Student: The target is the outer-membrane lipoprotein carrier protein of Halorhodospira halophila.

Target sequence: GQLQALEDYYRDVETVQGVFNQFTLDDRGQVIEESSGDFAIHRPDRFHWSYAGPFSQEIIADGERLWVYDVELDQVTVRDQRAVLGSAPAQLLSGDYADLEELFELAETEDYVRLTPRDGGEAFDEARLGMRDGHPSALEIDDALGQVTRVELDEVRLNDAVDEERFRFEPPEGVDVYEADPDEGIR

Starting binder: MEKIYVRINTEAFRVKDEDGEKVRWAIKLFFQDEDGKFLGAPFFDDLSVDEAKELIKEYSKYLR

This is the structural model for those sequences.
């Protein structure tokens, strides 16, 4: 079933590449934003999520830092990757299964696995992950702000060679780099 | 009078301090006109969930 497919994915899949369509839904289920692009994941902790224009955005997890590069703005934001709580779909797909079970209650349905955060949903209330052909095919995330993100994956390739340079980021010279520090106050 | 659109990017993160762990939010708003021309992208960091919700409600009228 769906849960077994998810377990097999975490056990057997090291790299994933493909394209995506992403939709933001309001509280009435209406689509209010669409975006698309391509992605690569090297589990457990590296990914590159590339949003196509007109405002291009590159989100890169290199295993230590999460980089967000807003290309047309010449702006980079960087945070400790371990502090980020899964706002990108790739974070749910990249960890290991033991961490997933520790953080979420998993419930199988006929069409998807429901992930319910064990600690009360401070970042999101629920995620729903549909498996097809041995890989994730669709993901919905109900965030704690009341928005729903739906991601549909396509052209998925598993365990093919990936260009590891995709998972490294060096800010271009002259780009404004904002290093987000949650403890901006006095030390 | 040109119509203004916004795209809202949100991110949740954990803050650890001497008082424990809590969830904070960052929001970036990308403003555009009808032709797709960039008008600005203010960034709001270190928001509570309530502050983030209010910001989204304030700007939801500019969503496509």
């Amino acid at each position: 079933g769906q849960l077994q497919a998810l377990e097999d994915y975490y056990r057997d899949v090291e790299t994933v590449q493909g394209v995506f369509n992403q939709f933001t839904l309001d509280d009435r289920g209406q689509v209010i934003e669409e975006s698309s692009g391509d992605f690569a994941i090297h589990r457990p902790d590296r990914f590159h999520w590339s949003y196509a224009g007109p405002f291009s955005q590159e989100i890169i997890a290199d295993g230590e830092r999460l980089w967000v590069y807003d290309v047309e703005l010449d702006q980079v934001t960087v945070r400790d990757q371990r502090a980020v709580l899964g706002s990108a779909p790739a974070q749910l797909l990249s960890g290991d299964y033991a961490d997933l079970e520790e953080l979420f209650e998993l419930a199988e349905t006929e069409d998807y696995v429901r992930l319910t955060p064990r600690d009360g949903g401070e970042a999101f209330d629920e995620a729903r992950l549909g498996m097809r052909d041995g890989h994730p095919s669709a993901l919905e995330i109900d965030d704690a702000l009341g928005q729903v993100t739906r991601v549909e994956l396509d052209e998925v390739r598993l365990n093919d060679a990936v260009d590891e340079e995709r998972f490294r980021f060096e800010p271009p010279e002259g780009v404004d780099v904002y290093e987000a520090d949650p403890d901006e106050g006095i030390r | 009078m040109e119509k203004i659109y916004v795209r809202i990017n949100t991110e949740a993160f954990r803050v650890k301090d001497e008082d424990g762990e809590k969830v904070r939010w960052a929001i970036k708003l990308f403003f555009q006109d009808e032709d797709g021309k960039f008008l600005g992208a203010p960034f709001f960091d270190d928001l509570s969930v309530d502050e983030a919700k209010e910001l989204i409600k304030e700007y939801s009228k500019y969503l496509r």

Tutor: Every structure and outcome here is predicted, and none rests on measured binding.

Student: In which direction does the binder substitution R7H push binding?

Tutor: Nowhere; predicted binding stays put. R7, on the binder's first strand, forms a salt bridge with target E33. Histidine hydrogen-bonds to E33 instead and also touches target F55, apparently an even trade. The starting binder remains the parent sequence.

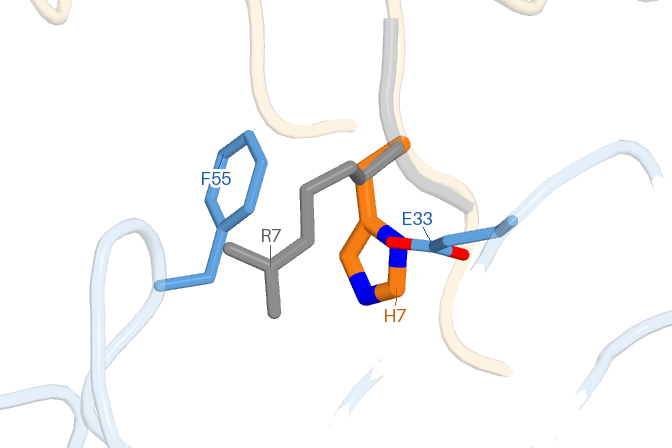
R7H beside target E33 and F55, with the old side chain gray, the new one orange and target residues blue. The close-ups each come from a single predicted structure, whose polar contacts are dashed; only those that persist from model to model count as bonds in the text.

Student: Can you tell me whether W25Y/V49E/L63R damages the interface?

Tutor: No, it likely benefits predicted binding slightly, and this mutant becomes the parent sequence. In a binder loop, R63 keeps leucine's contact with target I32 while adding a salt bridge to target E33, which binder R7 gives up, and a hydrogen bond to target Q147. On the second strand, Y25 retains tryptophan's contact with target L145 but loses A123. Helix position 49 only grazes the target either way. Arginine's polar contacts may explain the gain, but no substitution is isolated.

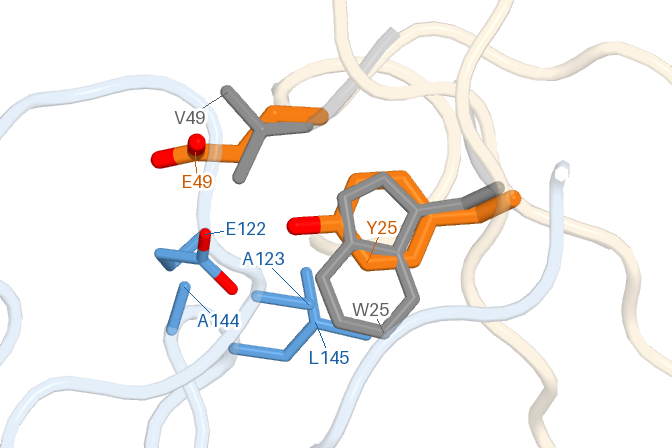
W25Y and V49E with target E122, A123, A144 and L145.

Student: What is your verdict on T10W: a help, a hindrance, or neither?

Tutor: Neither, really, in the predictions. T10, on the first strand, already rests against target L145. Tryptophan keeps that contact and reaches target D143, but an aromatic ring beside a carboxylate may add little. The parent sequence keeps T10.

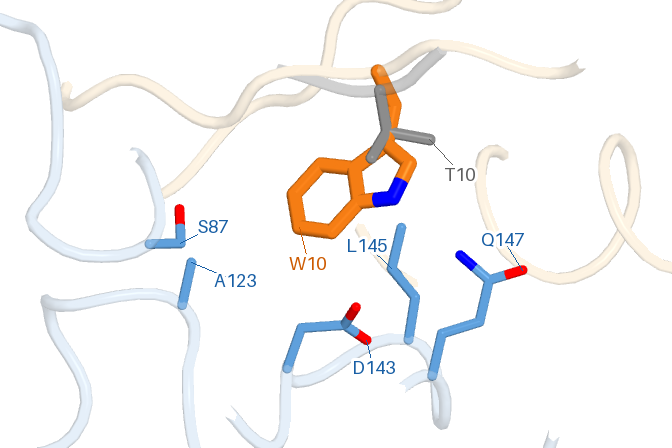
T10W with target S87, A123, D143, L145 and Q147.

Student: Would you expect F13Y/D45W to help the binder engage the target?

Tutor: No, it is predicted to hinder engagement. F13, on the first strand, lies against target R79 and A83, and tyrosine keeps only R79. Binder loop residue D45 pairs with R79's positive charge and hydrogen-bonds to target Y178, whereas tryptophan does neither and hardly reaches the target. Losing that polar fit is a plausible cause, though this mutant alone cannot assign blame. Neither substitution is kept.

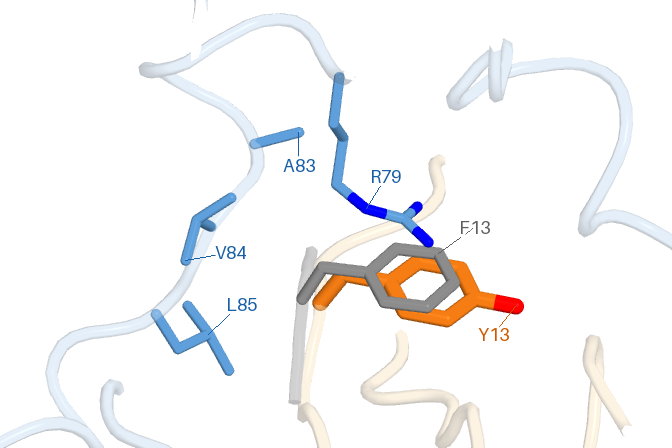
F13Y with target R79, A83, V84 and L85.

Student: Which way does A12T/F13W/R63F push binding?

Tutor: Downward, by prediction, so the parent sequence stands. T12 preserves alanine's backbone hydrogen bond to target L85 and adds bonding to G86, while W13 keeps target R79 and exchanges A83 for D181. F63 still meets target I32 but cannot reproduce arginine's bonds to E33 and Q147. Binder D45 also loses its salt bridge. The losses seem to outweigh the additions.

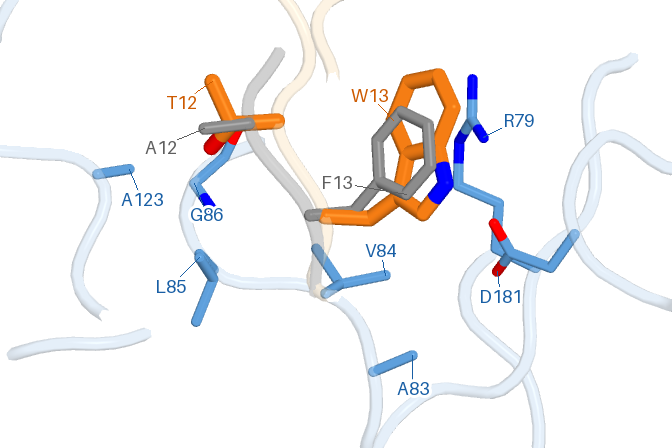
F13W and A12T with target R79, A83, L85, G86, A123 and D181.

Student: Does F13N/R63N damage the interface?

Tutor: Yes, modelled binding likely suffers, and the mutant is set aside. N13 hydrogen-bonds to target R79 but gives up the ring's contact with A83. N63 loses arginine's bonds to target E33 and Q147 and scarcely reaches I32. Asparagine may be too short at either position, or both.

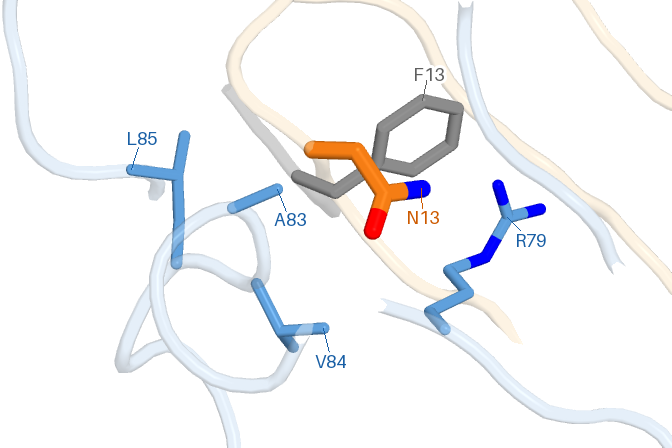
F13N with target R79, A83, V84 and L85.

Student: Is R7H/F13Y/F38L a help, a hindrance, or neither?

Tutor: Neither, as computed. H7 stays against target E33 and adds a hydrogen bond, and Y13 covers target R79 and A83 as phenylalanine does. In a binder loop, L38 meets the same target residues as F38, namely F55 and L73, suggesting that this hydrophobic patch does not demand a ring. The parent sequence is unchanged.

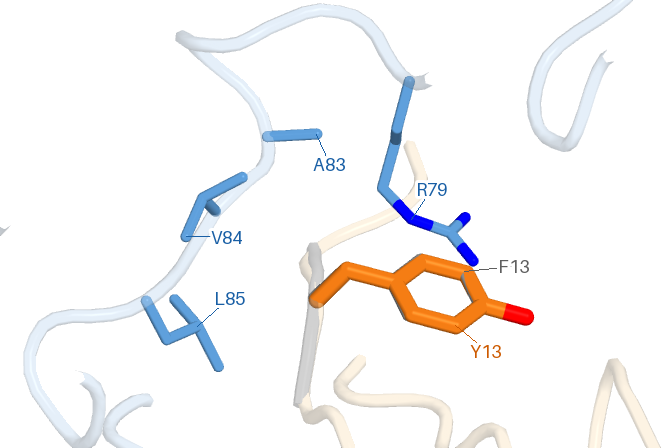
F13Y beside target R79, A83, V84 and L85.

Student: Would you expect R7K/F13G to help engagement?

Tutor: No, the predictions say it should hinder, and it is dropped. K7 maintains contact with target E33 and adds F55. Glycine, however, leaves no side chain to cover target R79 and A83, and binder D45 loses its salt bridge too. The missing ring is my suspect, perhaps along with a floppier strand, although lysine's share is unknown.

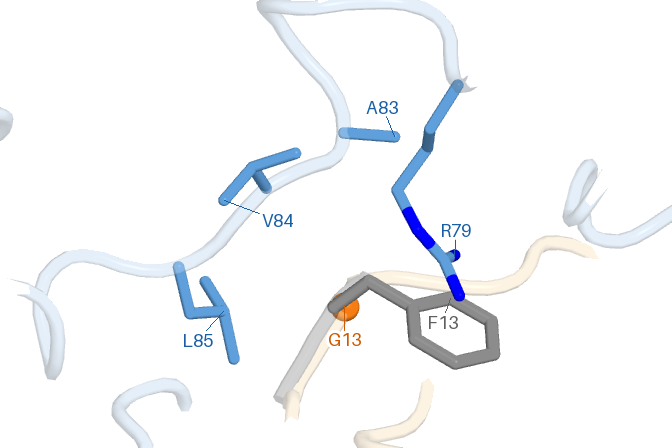
F13G with target R79, A83, V84 and L85.

Student: In which direction does F13Y alone push binding?

Tutor: Nowhere; computed binding holds steady, so F13 stays. Tyrosine loses target A83 here but still lies against R79, so its ring seems an adequate replacement. That points to D45W as the likelier culprit in F13Y/D45W.

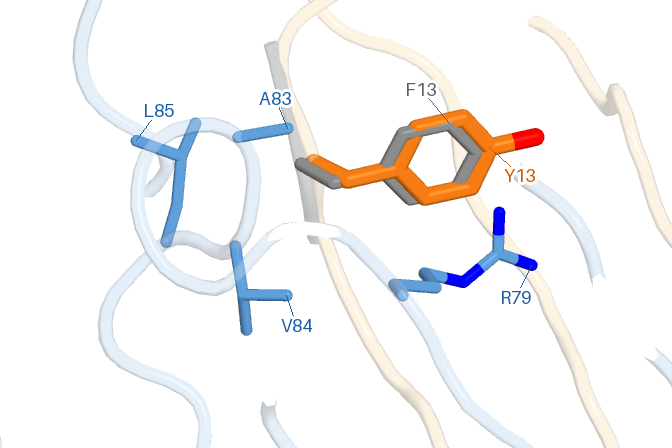
F13Y near target R79, A83, V84 and L85.

Student: Can you tell me whether I8H/A12N harms the interface?

Tutor: Yes, predicted binding suffers greatly, and the parent sequence stands. Both positions lie on the binder's first strand. I8 makes a backbone hydrogen bond to target E33, which H8 loses. N12 keeps the backbone bond to target L85 but no longer nestles against it, meeting S87 and A123 instead. Binder R63 also loses its salt bridge, and binder I56 leaves target L145. These polar replacements may shift how the strand sits, though their effects cannot be separated.

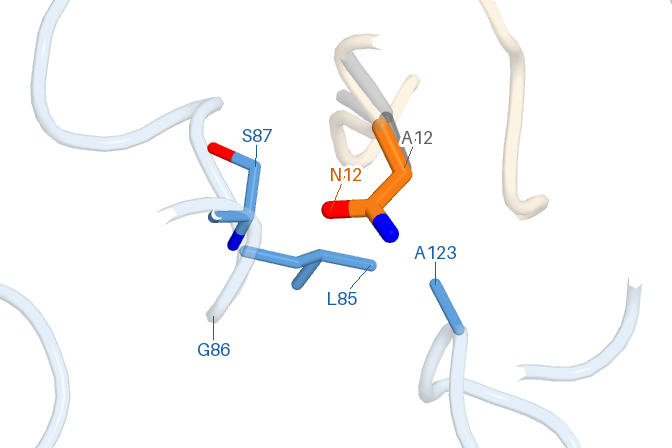
A12N with target L85, G86, S87 and A123.

Student: Could you give me your verdict on F13Y/A26N/F38L?

Tutor: Neither help nor hindrance is predicted, so nothing carries forward. Y13 keeps target R79 but not A83, and L38 preserves contact with target F55 and L73. Position 26, on the second strand, only brushes R79 as alanine or asparagine. Binder D45 loses its salt bridge without evident cost, so that bond alone seems dispensable.

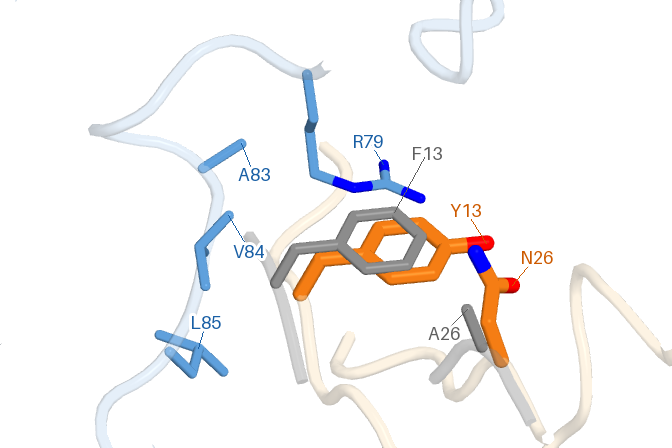
F13Y and A26N with target R79, A83, V84 and L85.

Student: Should F13Y/F43Q help the binder engage?

Tutor: No, modelled engagement seems unaffected, and the parent sequence stays. Y13 retains target R79 and A83. Binder loop residue F43 leans on target Y178, a contact glutamine gives up. Binder A12's backbone bond and D45's salt bridge disappear as well. The contacts do not explain why these losses are tolerated.

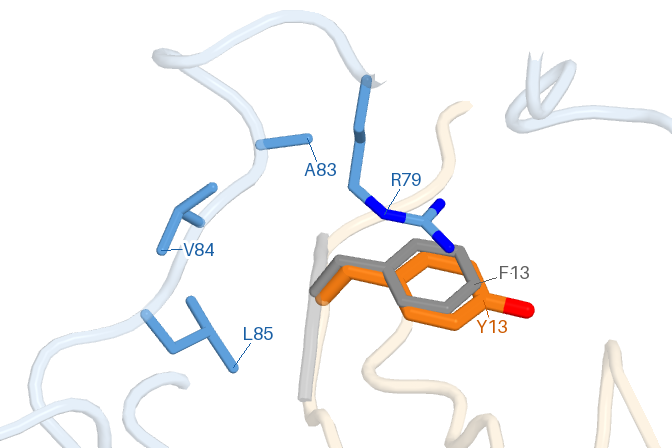
F13Y alongside target R79, A83, V84 and L85.

Student: Which way does F13Y/D46Y push binding?

Tutor: Upward, by prediction, and this mutant becomes the parent sequence. Y13 covers target R79 and A83 as before. Binder loop residue D46 has no steady partner, whereas Y46 reaches target E184 and G185. Since F13Y alone is neutral, D46Y probably supplies the gain, perhaps by adding surface and removing a negative charge near a glutamate.

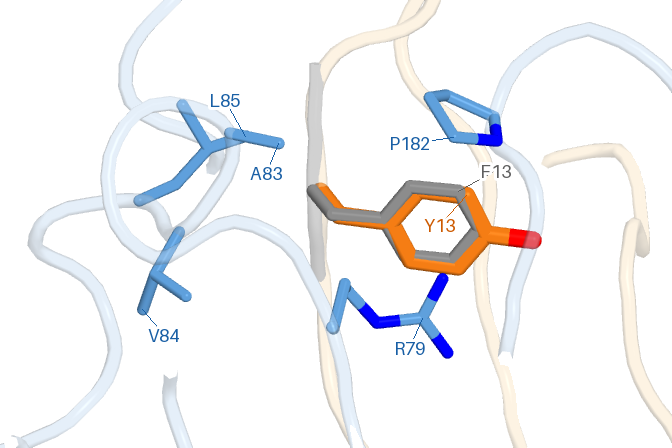
F13Y with target R79, A83, V84, L85 and P182.

Student: Does Y13F/R63Q damage the interface?

Tutor: Probably, though the predicted drop is uncertain. F13 touches target R79 and A83 just as tyrosine does. Q63 stays against target I32 but loses the salt bridge to E33 and the hydrogen bond to Q147. Binder R7 pairs with E33 again, apparently without making up for it. The parent sequence keeps Y13 and R63.

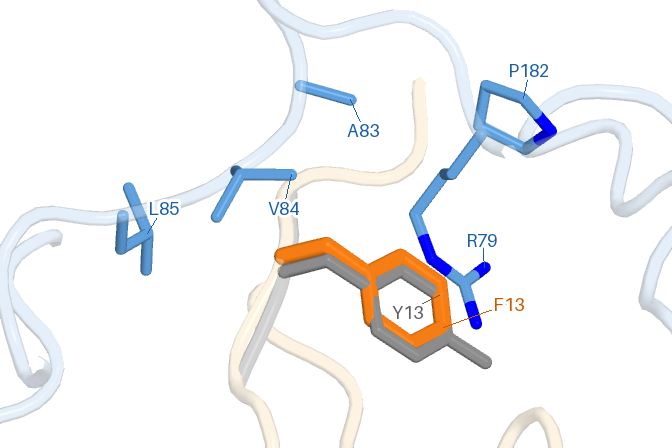
Y13F with target R79, A83, V84, L85 and P182.

Student: What is your verdict on E11L: a help, a hindrance, or neither?

Tutor: A help to predicted binding, and it is carried forward. E11, on the first strand, forms a salt bridge with target R79. Leucine gives up that pairing but still lies along R79 and adds target L66. The site seems to favor a hydrophobic side chain, perhaps because burying leucine costs less than stripping water from glutamate, while binder D45 still balances R79's charge.

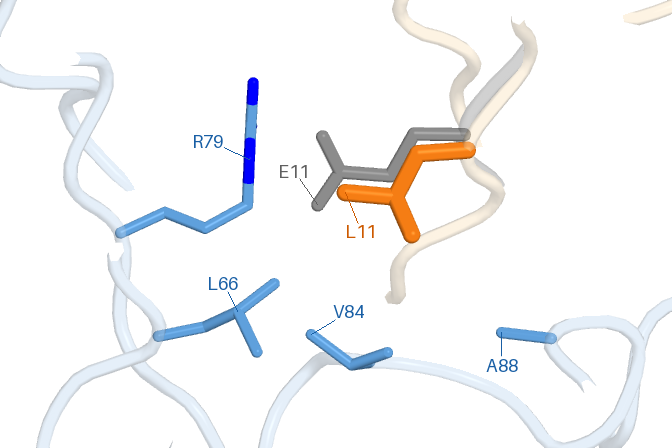
E11L with target L66, R79, V84 and A88.

Student: Which sequence is best overall?

Tutor: The one carrying E11L/F13Y/W25Y/D46Y/V49E/L63R. Its predicted binding is far better than the starting binder's, with moderate confidence in the modelled interface.

Best sequence: MEKIYVRINTLAYRVKDEDGEKVRYAIKLFFQDEDGKFLGAPFFDYLSEDEAKELIKEYSKYRR

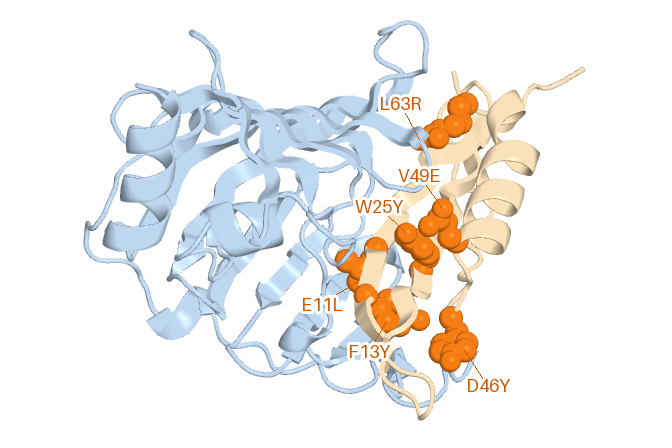
The final complex, with the target pale blue, the binder pale orange and side chains that differ from the start as orange spheres.

Student: So what does this target want from a binder?

Tutor: The predictions favor a first strand whose backbone hydrogen-bonds to the target, from binder I8, A12 and R14 to target E33, L85 and A83 respectively. Around target R79, they favor leucine at binder position 11, phenylalanine or tyrosine at 13, and aspartate at 45. Arginine looks best at binder position 63, where it spans target I32, E33 and Q147, although it never changes alone. Tyrosine at 46 also appears useful, but its contacts do not persist in the final model.

Binder T10, Y25, A52, K53 and I56 surround target L145, a hydrophobic residue at binder position 38 covers target F55 and L73, and binder K28 pairs with target D70. Extra bulk at 10 brings no predicted benefit.

The predictions disfavor mutants that shrink position 13 to glycine or asparagine, put tryptophan at 45, or remove arginine from 63, and most strongly the one combining histidine at 8 with asparagine at 12. Each of those warnings comes from substitutions made in combination.